# Side-chain swaps in a minibinder against RsfS

The target was the ribosomal silencing factor RsfS from Gammaproteobacteria.

Target sequence: MQSKTLREFIIDKLDDLKGDAIVAIDVQGKSDITDCMILCTGTSTRHVSALADNLIQESRLAGIRALGTEGQKLSDWVVIDFGEVIVHVMQEESRRVYELEALWSE

Starting minibinder: RFLMLLIMVLAQLKKDKKVAEVLKEKYGDSKKILQAFKKGEFQKILANVSVEEDAEKMAEKLIEELEKYYNVKLEEKTKEKIRKGVKRAFSQ

Predicted complex (target, then binder):
């Protein structure tokens, strides 16, 4: 695990459970919030929850602890903070409503 | 928790035409919201609004504080999206 970037690890785990429309956005030098944002779409609240729970569990097993999670109760949008990477797992509807990709578009 | 709210608010502010004017005037680029709005400043704003127990009241106070911070009157569609985001964030 030490040779694999956190971004690559996260994308791999989201892909393992069929996360859709996975986008990684490098914000290094543009923000003090994080270095990278990863967005992923789940097909239902259950799928979003499964994607998020699997990522949290697999990262813990790999010795990578999330600094915090938000949104698991409703699971229409879950945020997982790894510090240098923030992960957004969202239903398609939530992804359209909040338009988070616009934050990083130039 | 407030990370979700921070990110949602920044995304909505970036799309507001009135905020874009302020960013262009201050930073020369209407799209530099991430550089203009630091995490620490958002935490200070949240401290001022976190005394509200009602999501609707918190949303209105947050909008007021954001308008003070940028010296701007936000578009109604921006305010409405912020109201929805606050309600969602405090449903956790």
């Amino acid at each position: 695990m030490q040779s694999k970037t956190l971004r690559e690890f996260i994308i791999d785990k989201l892909d393992d459970l069929k996360g859709d429309a996975i986008v990684a956005i490098d914000v290094q030098g543009k923000s003090d919030i994080t270095d990278c944002m990863i967005l992923c779409t789940g097909t239902s609240t259950r799928h979003v929850s499964a994607l998020a729970d699997n990522l949290i569990q697999e990262s813990r097993l790999a010795g990578i602890r999330a600094l915090g999670t938000e949104g698991q109760k409703l699971s229409d949008w879950v945020v997982i903070d790894f510090g240098e990477v923030i992960v957004h797992v969202m239903q398609e509807e939530s992804r359209r409503v909040y338009e988070l990709e616009a934050l990083w578009s130039e | 928790r407030f990370l979700m709210l921070l990110i949602m608010v920044l995304a909505q502010l970036k799309k507001d035409k009135k905020v874009a004017e302020v960013l262009k005037e201050k930073y020369g680029d209407s799209k530099k919201i991430l550089q203009a709005f630091k995490k620490g400043e958002f935490q200070k704003i949240l401290a001022n609004v976190s005394v509200e127990e009602d999501a609707e009241k918190m949303a209105e106070k947050l909008i007021e504080e954001l308008e003070k911070y940028y010296n701007v009157k936000l578009e109604e569609k921006t305010k409405e999206k912020i109201r929805k985001g606050v309600k969602r964030a405090f449903s956790q």

All structures here were computed rather than measured, so every effect on binding is a prediction too.

## Binder helices 1 and 3

The first step was K31E, in helix 3, where the binder's lysine lay against the target's terminal E106 and hydrogen-bonded to its backbone. Relative to the starting design, the swap gave a roughly equivalent predicted binder, and it was not kept. The glutamate only grazed target S105 and E106, suggesting that the lysine's charge and contacts had contributed little.

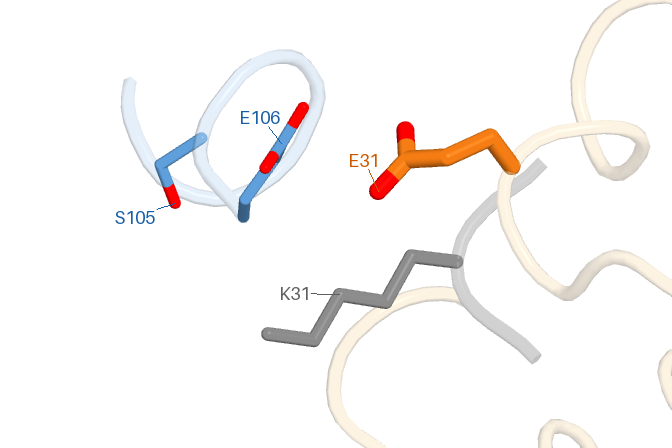
K31E, with the old binder side chain in gray, the new one in orange, and target S105 and E106 in blue. Each close-up shows one of several predicted models, with close polar atoms joined by dashes; the text follows the consensus of the predictions, so the two can differ.

Next, M8K replaced a helix 1 methionine that rested against target W77 and Y98. The prediction was a far worse binder, and the swap was dropped. No reliable bound arrangement emerged. A likely reason was that these aromatic rings needed a nonpolar partner, and burying a charge between them was costly.

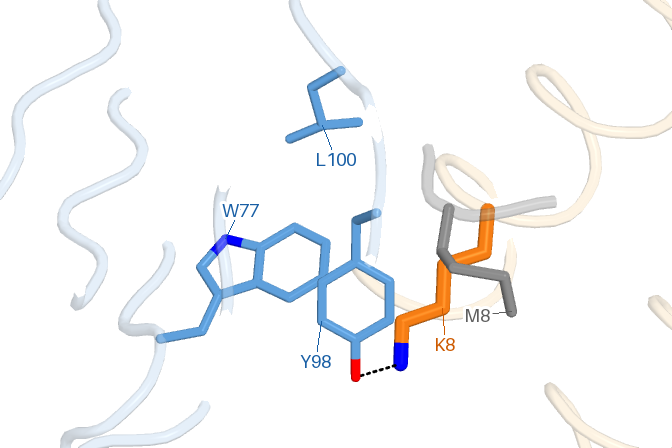
M8K beside target W77, Y98 and L100.

K31R returned to the lysine that bonded to the backbone of target E106. The mutation left predicted affinity about the same, so the starting design stayed. Arginine still leaned on E106 but lacked the hydrogen bond, another sign that this bond was dispensable.

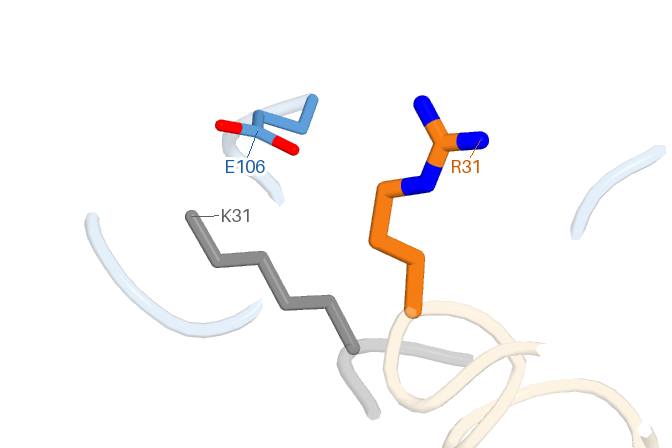
K31R beside target E106.

## Helix 6 and the target loop from G71 to D76

S91D changed a helix 6 serine that only brushed target K73 and L74. Compared with the best design so far, it made an equivalent binder in the prediction and was set aside. The aspartate settled against target L74. Binder R88 gained a hydrogen bond to the backbone of target G71, while binder Q92 traded its bond there for one to target K73. These rearrangements apparently brought no net benefit.

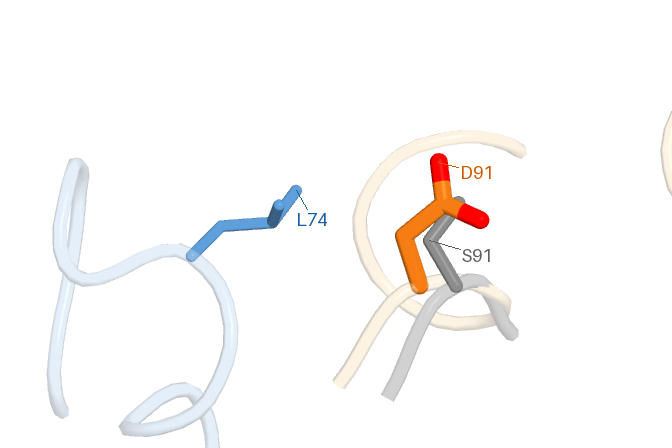
S91D beside target L74.

The next step was D29N+R88Y. Binder D29 sat in a loop without lasting target contact. R88, in helix 6, lay against target L74, formed a salt bridge with D76 and hydrogen-bonded to the backbone of W77. The pair was predicted to bind better, and both swaps were carried forward.

N29 still made no lasting contact. Y88 nestled among target G71, L74, D76 and W77, hydrogen-bonding to the backbones of G71, D76 and W77. Bonds from binder K39 to target D32 and from binder Q92 to target G71 disappeared. A rigid ring with a polar tip plausibly fitted this loop better than arginine, although this step did not separate the two swaps.

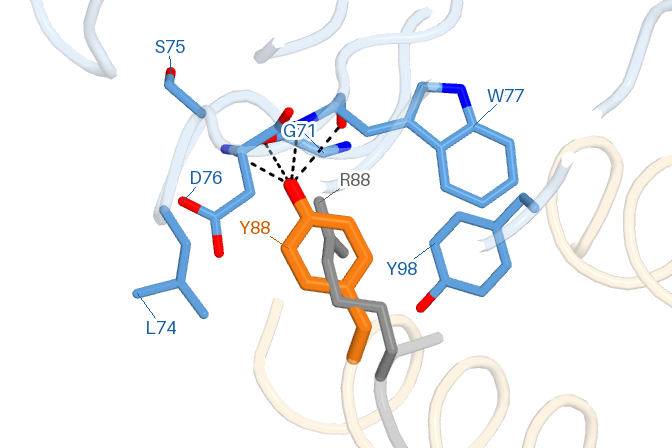
R88Y among target G71, L74, D76 and W77.

Y88F then removed the hydroxyl that bonded to the target backbone at G71, D76 and W77. The mutation compromised predicted affinity, and tyrosine stayed. Phenylalanine still touched target D76 and W77, but lost the hydrogen bonds and the contacts with G71 and L74. Since the two residues differ only by the hydroxyl, that group probably held the ring in place.

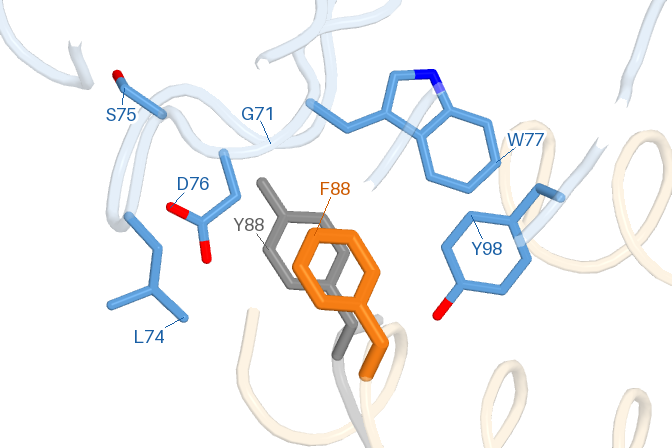
Y88F among target G71, L74, D76 and W77.

R1Y+Y88W changed both the binder's first residue, which skimmed target E70, and the tyrosine seated against the target loop. Relative to the best design so far, this made a far poorer predicted binder and was discarded. The complex could not be modelled with confidence, leaving no new contacts to read and no way to apportion the loss from this step alone.

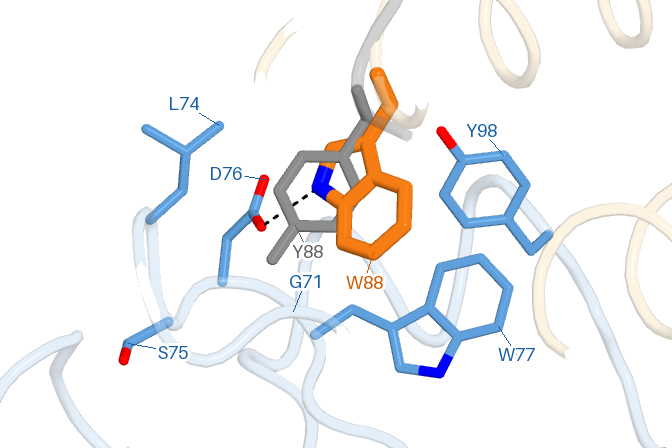
Y88W, from R1Y+Y88W, with target G71, L74, D76 and W77.

Y88W was then made alone, replacing the same tyrosine beside target G71, L74, D76 and W77. The computed verdict was again a far worse binder with no dependable placement, and it was rejected. Tryptophan was thus enough to cause such a loss without R1Y. Its larger ring probably neither fitted the site nor reproduced the hydroxyl's bonds.

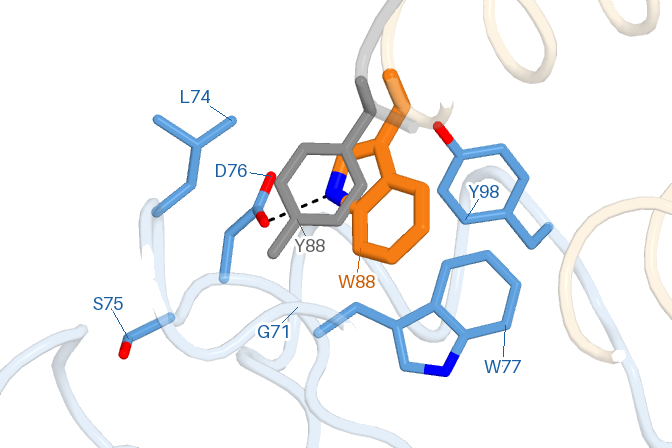
Y88W alone, with target G71, L74, D76 and W77.

## Helix 1 and the surrounding scaffold

In M4A+K31R, the helix 1 methionine had lain across target E70, W77 and V79, with its backbone bonded to E70. Binder K31 by now touched target V27 and K30 and bonded to the V27 backbone. The pair severely compromised predicted affinity and was not kept. No trustworthy complex emerged. Losing methionine's nonpolar bulk was a plausible cause, but K31R had been tolerated only among different neighbors, so neither swap could be singled out.

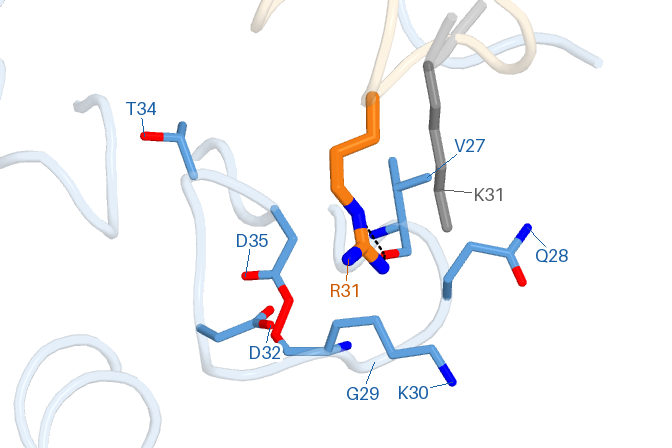
K31R, from M4A+K31R, near target V27, Q28 and K30.

Y70L replaced a tyrosine in binder helix 5 that had no persistent contact with the target. Against the best design so far, it made a far better predicted binder and was carried forward with D29N+R88Y.

The leucine also stayed clear of the target. Binder I7 moved from target I86 to L103, binder K81 lost a salt bridge with target E99, and binder Y88 lost its packing against target G71 while keeping its hydrogen bonds. These changes did not explain the gain. Leucine may have suited the binder's own fold better, helping it present the interface helices.

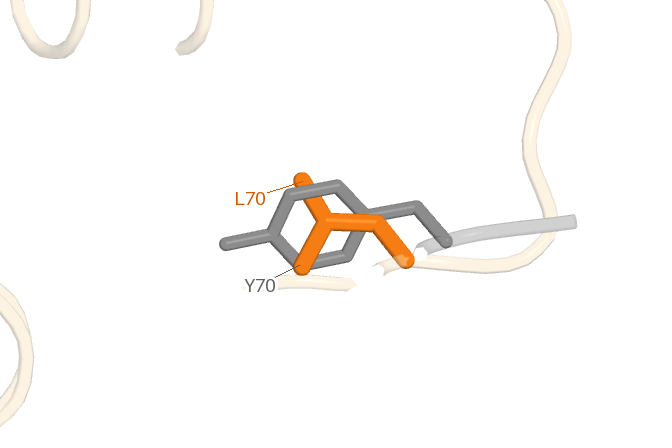
Y70L, with no target residue near enough to be drawn.

F2L altered a helix 1 residue that now made only glancing contact with target E70. It was predicted to be a neutral change and was left out. Leucine grazed E70 in the same way, so the ring seemed unnecessary. Binder I7 went back from target L103 to I86, which suggested that its earlier move had not driven the gain from Y70L.

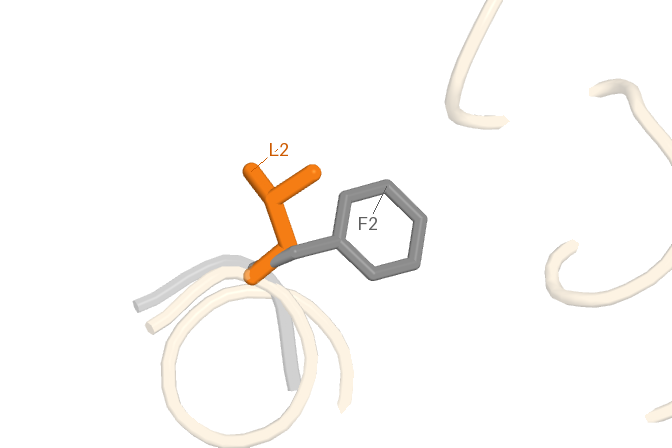
F2L, with no target residue within drawing distance.

## Helices 1 and 6 around target W77 and Y98

I7M+Y88K changed both helices. Binder I7 had rested against target H88, L100 and L103, and binder Y88 had bonded to the target backbone at G71, D76 and W77. The mutations sharply reduced predicted affinity and were dropped. M7 touched target M37, W77 and H88, while K88 made only a salt bridge with target D76. Binder K81 and K84 lost their bonds to target V97 and Y98. A charge pair was probably a poor substitute for tyrosine's fit, though I7M may have contributed.

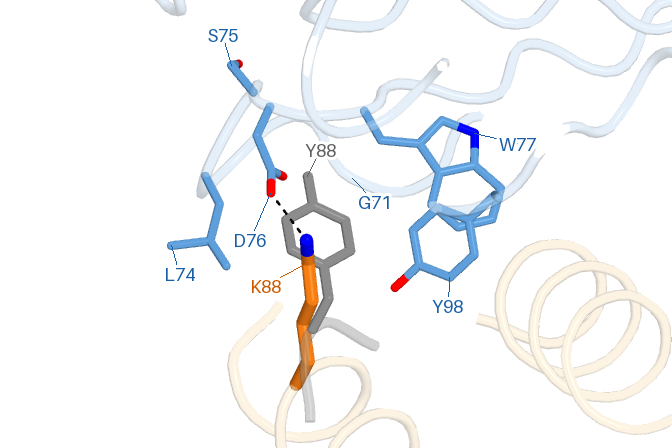
Y88K, from I7M+Y88K, with target G71, L74, D76 and W77.

S91E revisited the serine at the fringe of target K73 and L74. Relative to the best design so far, the modelled binder was about equivalent, and the swap was not adopted. Glutamate made the same faint contacts. As with aspartate, a negative charge here seemed to gain nothing from the nearby target lysine.

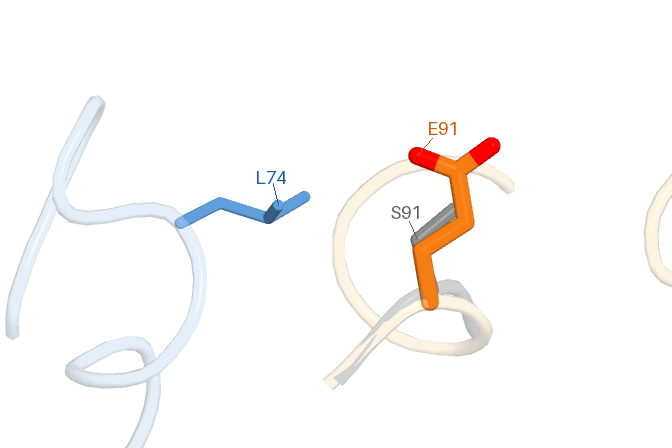
S91E beside target L74.

A11G removed the helix 1 methyl group that sat against target L100. The prediction was a much worse binder, so alanine stayed. Glycine only brushed target L103 and W104. Binder I7 and L10 both lost contact with target L103, and binder K14 lost its bond to target S105. New backbone bonds from binder F2 and I7 did not compensate. Glycine probably left a gap in the nonpolar interface and may also have loosened the helix.

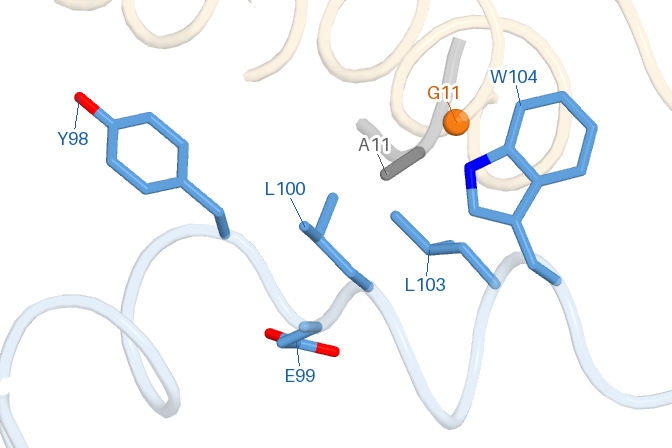
A11G among target L100, L103 and W104.

Y88I put a branched aliphatic side chain in place of the tyrosine lying against target L74, D76 and W77. The mutation greatly weakened computed affinity and was rejected. Isoleucine touched target Y98 instead of the loop, and binder K81 let go of target V97. Shorter than tyrosine and without a polar tip, isoleucine presumably had no means of engaging the loop's backbone.

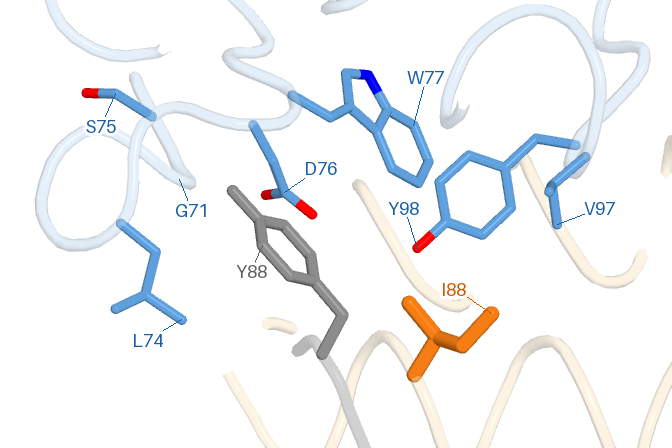
Y88I with target L74, D76, W77, V97 and Y98.

Y88F was tried again, now alongside L70, where the tyrosine still bonded to target G71, D76 and W77. Compared with the best design so far, it gave a far poorer predicted binder and was discarded. This time the ring left the loop for target Y98, and binder K84 lost its backbone bond to that residue. The hydroxyl therefore appeared to matter in both backgrounds.

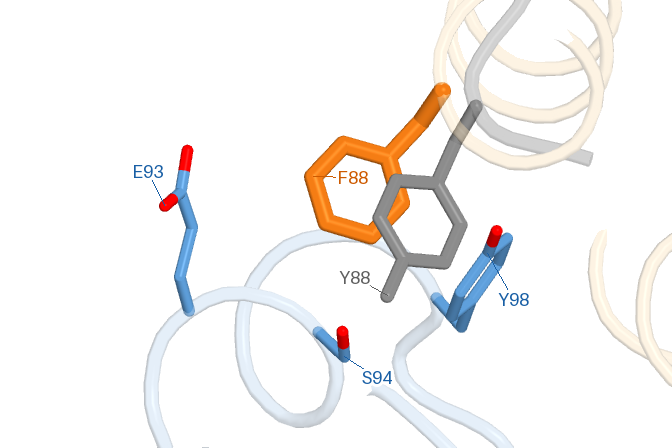
Y88F, with the old binder laid onto the new pose, near target E93, S94 and Y98.

## The target's C-terminal stretch

K15A+K81N replaced two binder lysines. K15, in helix 1, touched target E99 and A102 and formed a salt bridge with E99. K81, in helix 6, lay against target V97 and bonded to its backbone. The pair was predicted to bind far worse and was not kept.

N81 preserved the contacts with V97, whereas A15 scarcely reached E99 and A102. Binder S30 also lost its contacts with target L103 and W104. The missing salt bridge offered a plausible explanation, but neither swap was tested alone.

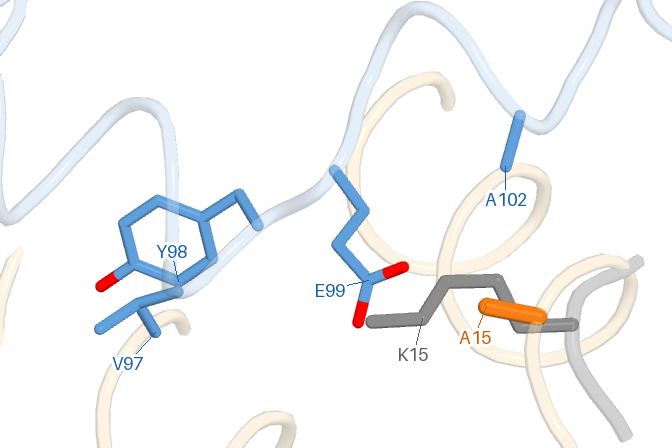
K15A, from K15A+K81N, near target V97, Y98, E99 and A102.

S30F+G85L enlarged two small binder residues. S30, in helix 3, hydrogen-bonded to target L103, S105 and E106 and rested against W104. G85, in helix 6, lightly touched target Y98. The mutations heavily compromised predicted affinity and were dropped.

The binder shifted on the target. F30 met target M37 and L103 without any of serine's hydrogen bonds, and L85 still only grazed Y98. Binder L3 lost target I86, and binder I7 lost target L100 and L103. Added bulk and lost polar contacts may have displaced helix 1, though each swap's share remained unknown.

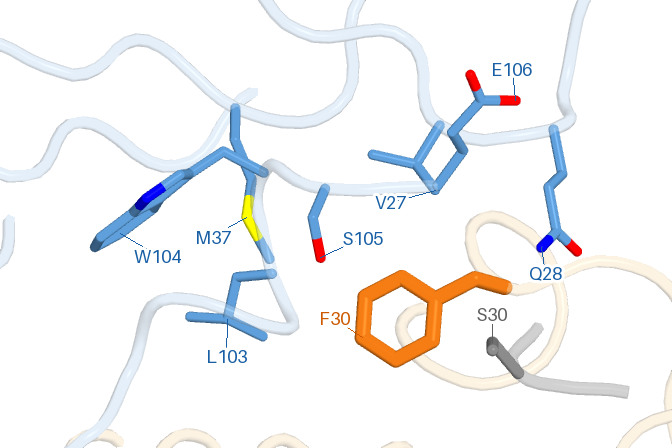
S30F, from S30F+G85L, with target M37, L103, W104, S105 and E106.

## The interface as a whole

The best design overall carried D29N+Y70L+R88Y. It was predicted to bind far better than the starting design, and its interface was modelled with confidence.

Final sequence: RFLMLLIMVLAQLKKDKKVAEVLKEKYGNSKKILQAFKKGEFQKILANVSVEEDAEKMAEKLIEELEKYLNVKLEEKTKEKIRKGVKYAFSQ

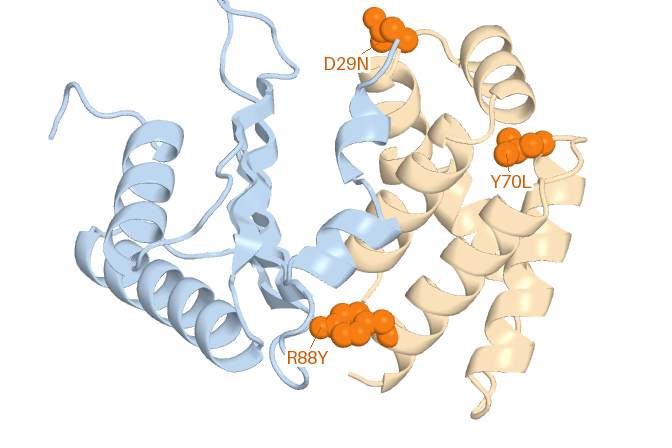
The final complex, with the target in pale blue, the binder in pale orange, and the side chains changed by D29N+Y70L+R88Y as orange spheres.

The predictions favored a nonpolar face on binder helix 1. L3 and M4 covered the target strands around V79, M8 met target W77 and Y98, and I7, L10 and A11 lay along target L100 and L103. A lysine at position 8 or a glycine at position 11 was each enough for a large predicted loss.

At binder position 88, they favored tyrosine, whose ring lay against target L74, D76 and W77 while its hydroxyl reached the backbone. Phenylalanine, tryptophan and isoleucine were all swaps to avoid. Away from the target, leucine was strongly preferred to tyrosine at binder position 70, so residues outside the interface also deserved attention.

Around the nonpolar face, the favored design used polar side chains. Binder Q12, K14, S30 and K81 bonded to the backbone of the target's C-terminal stretch, and K15 paired with target E99. The case for keeping binder M4, I7, K15, S30, K81 and G85 was less certain, because each was changed only as part of a pair. The swaps tried singly at binder positions 2, 31 and 91 made little predicted difference.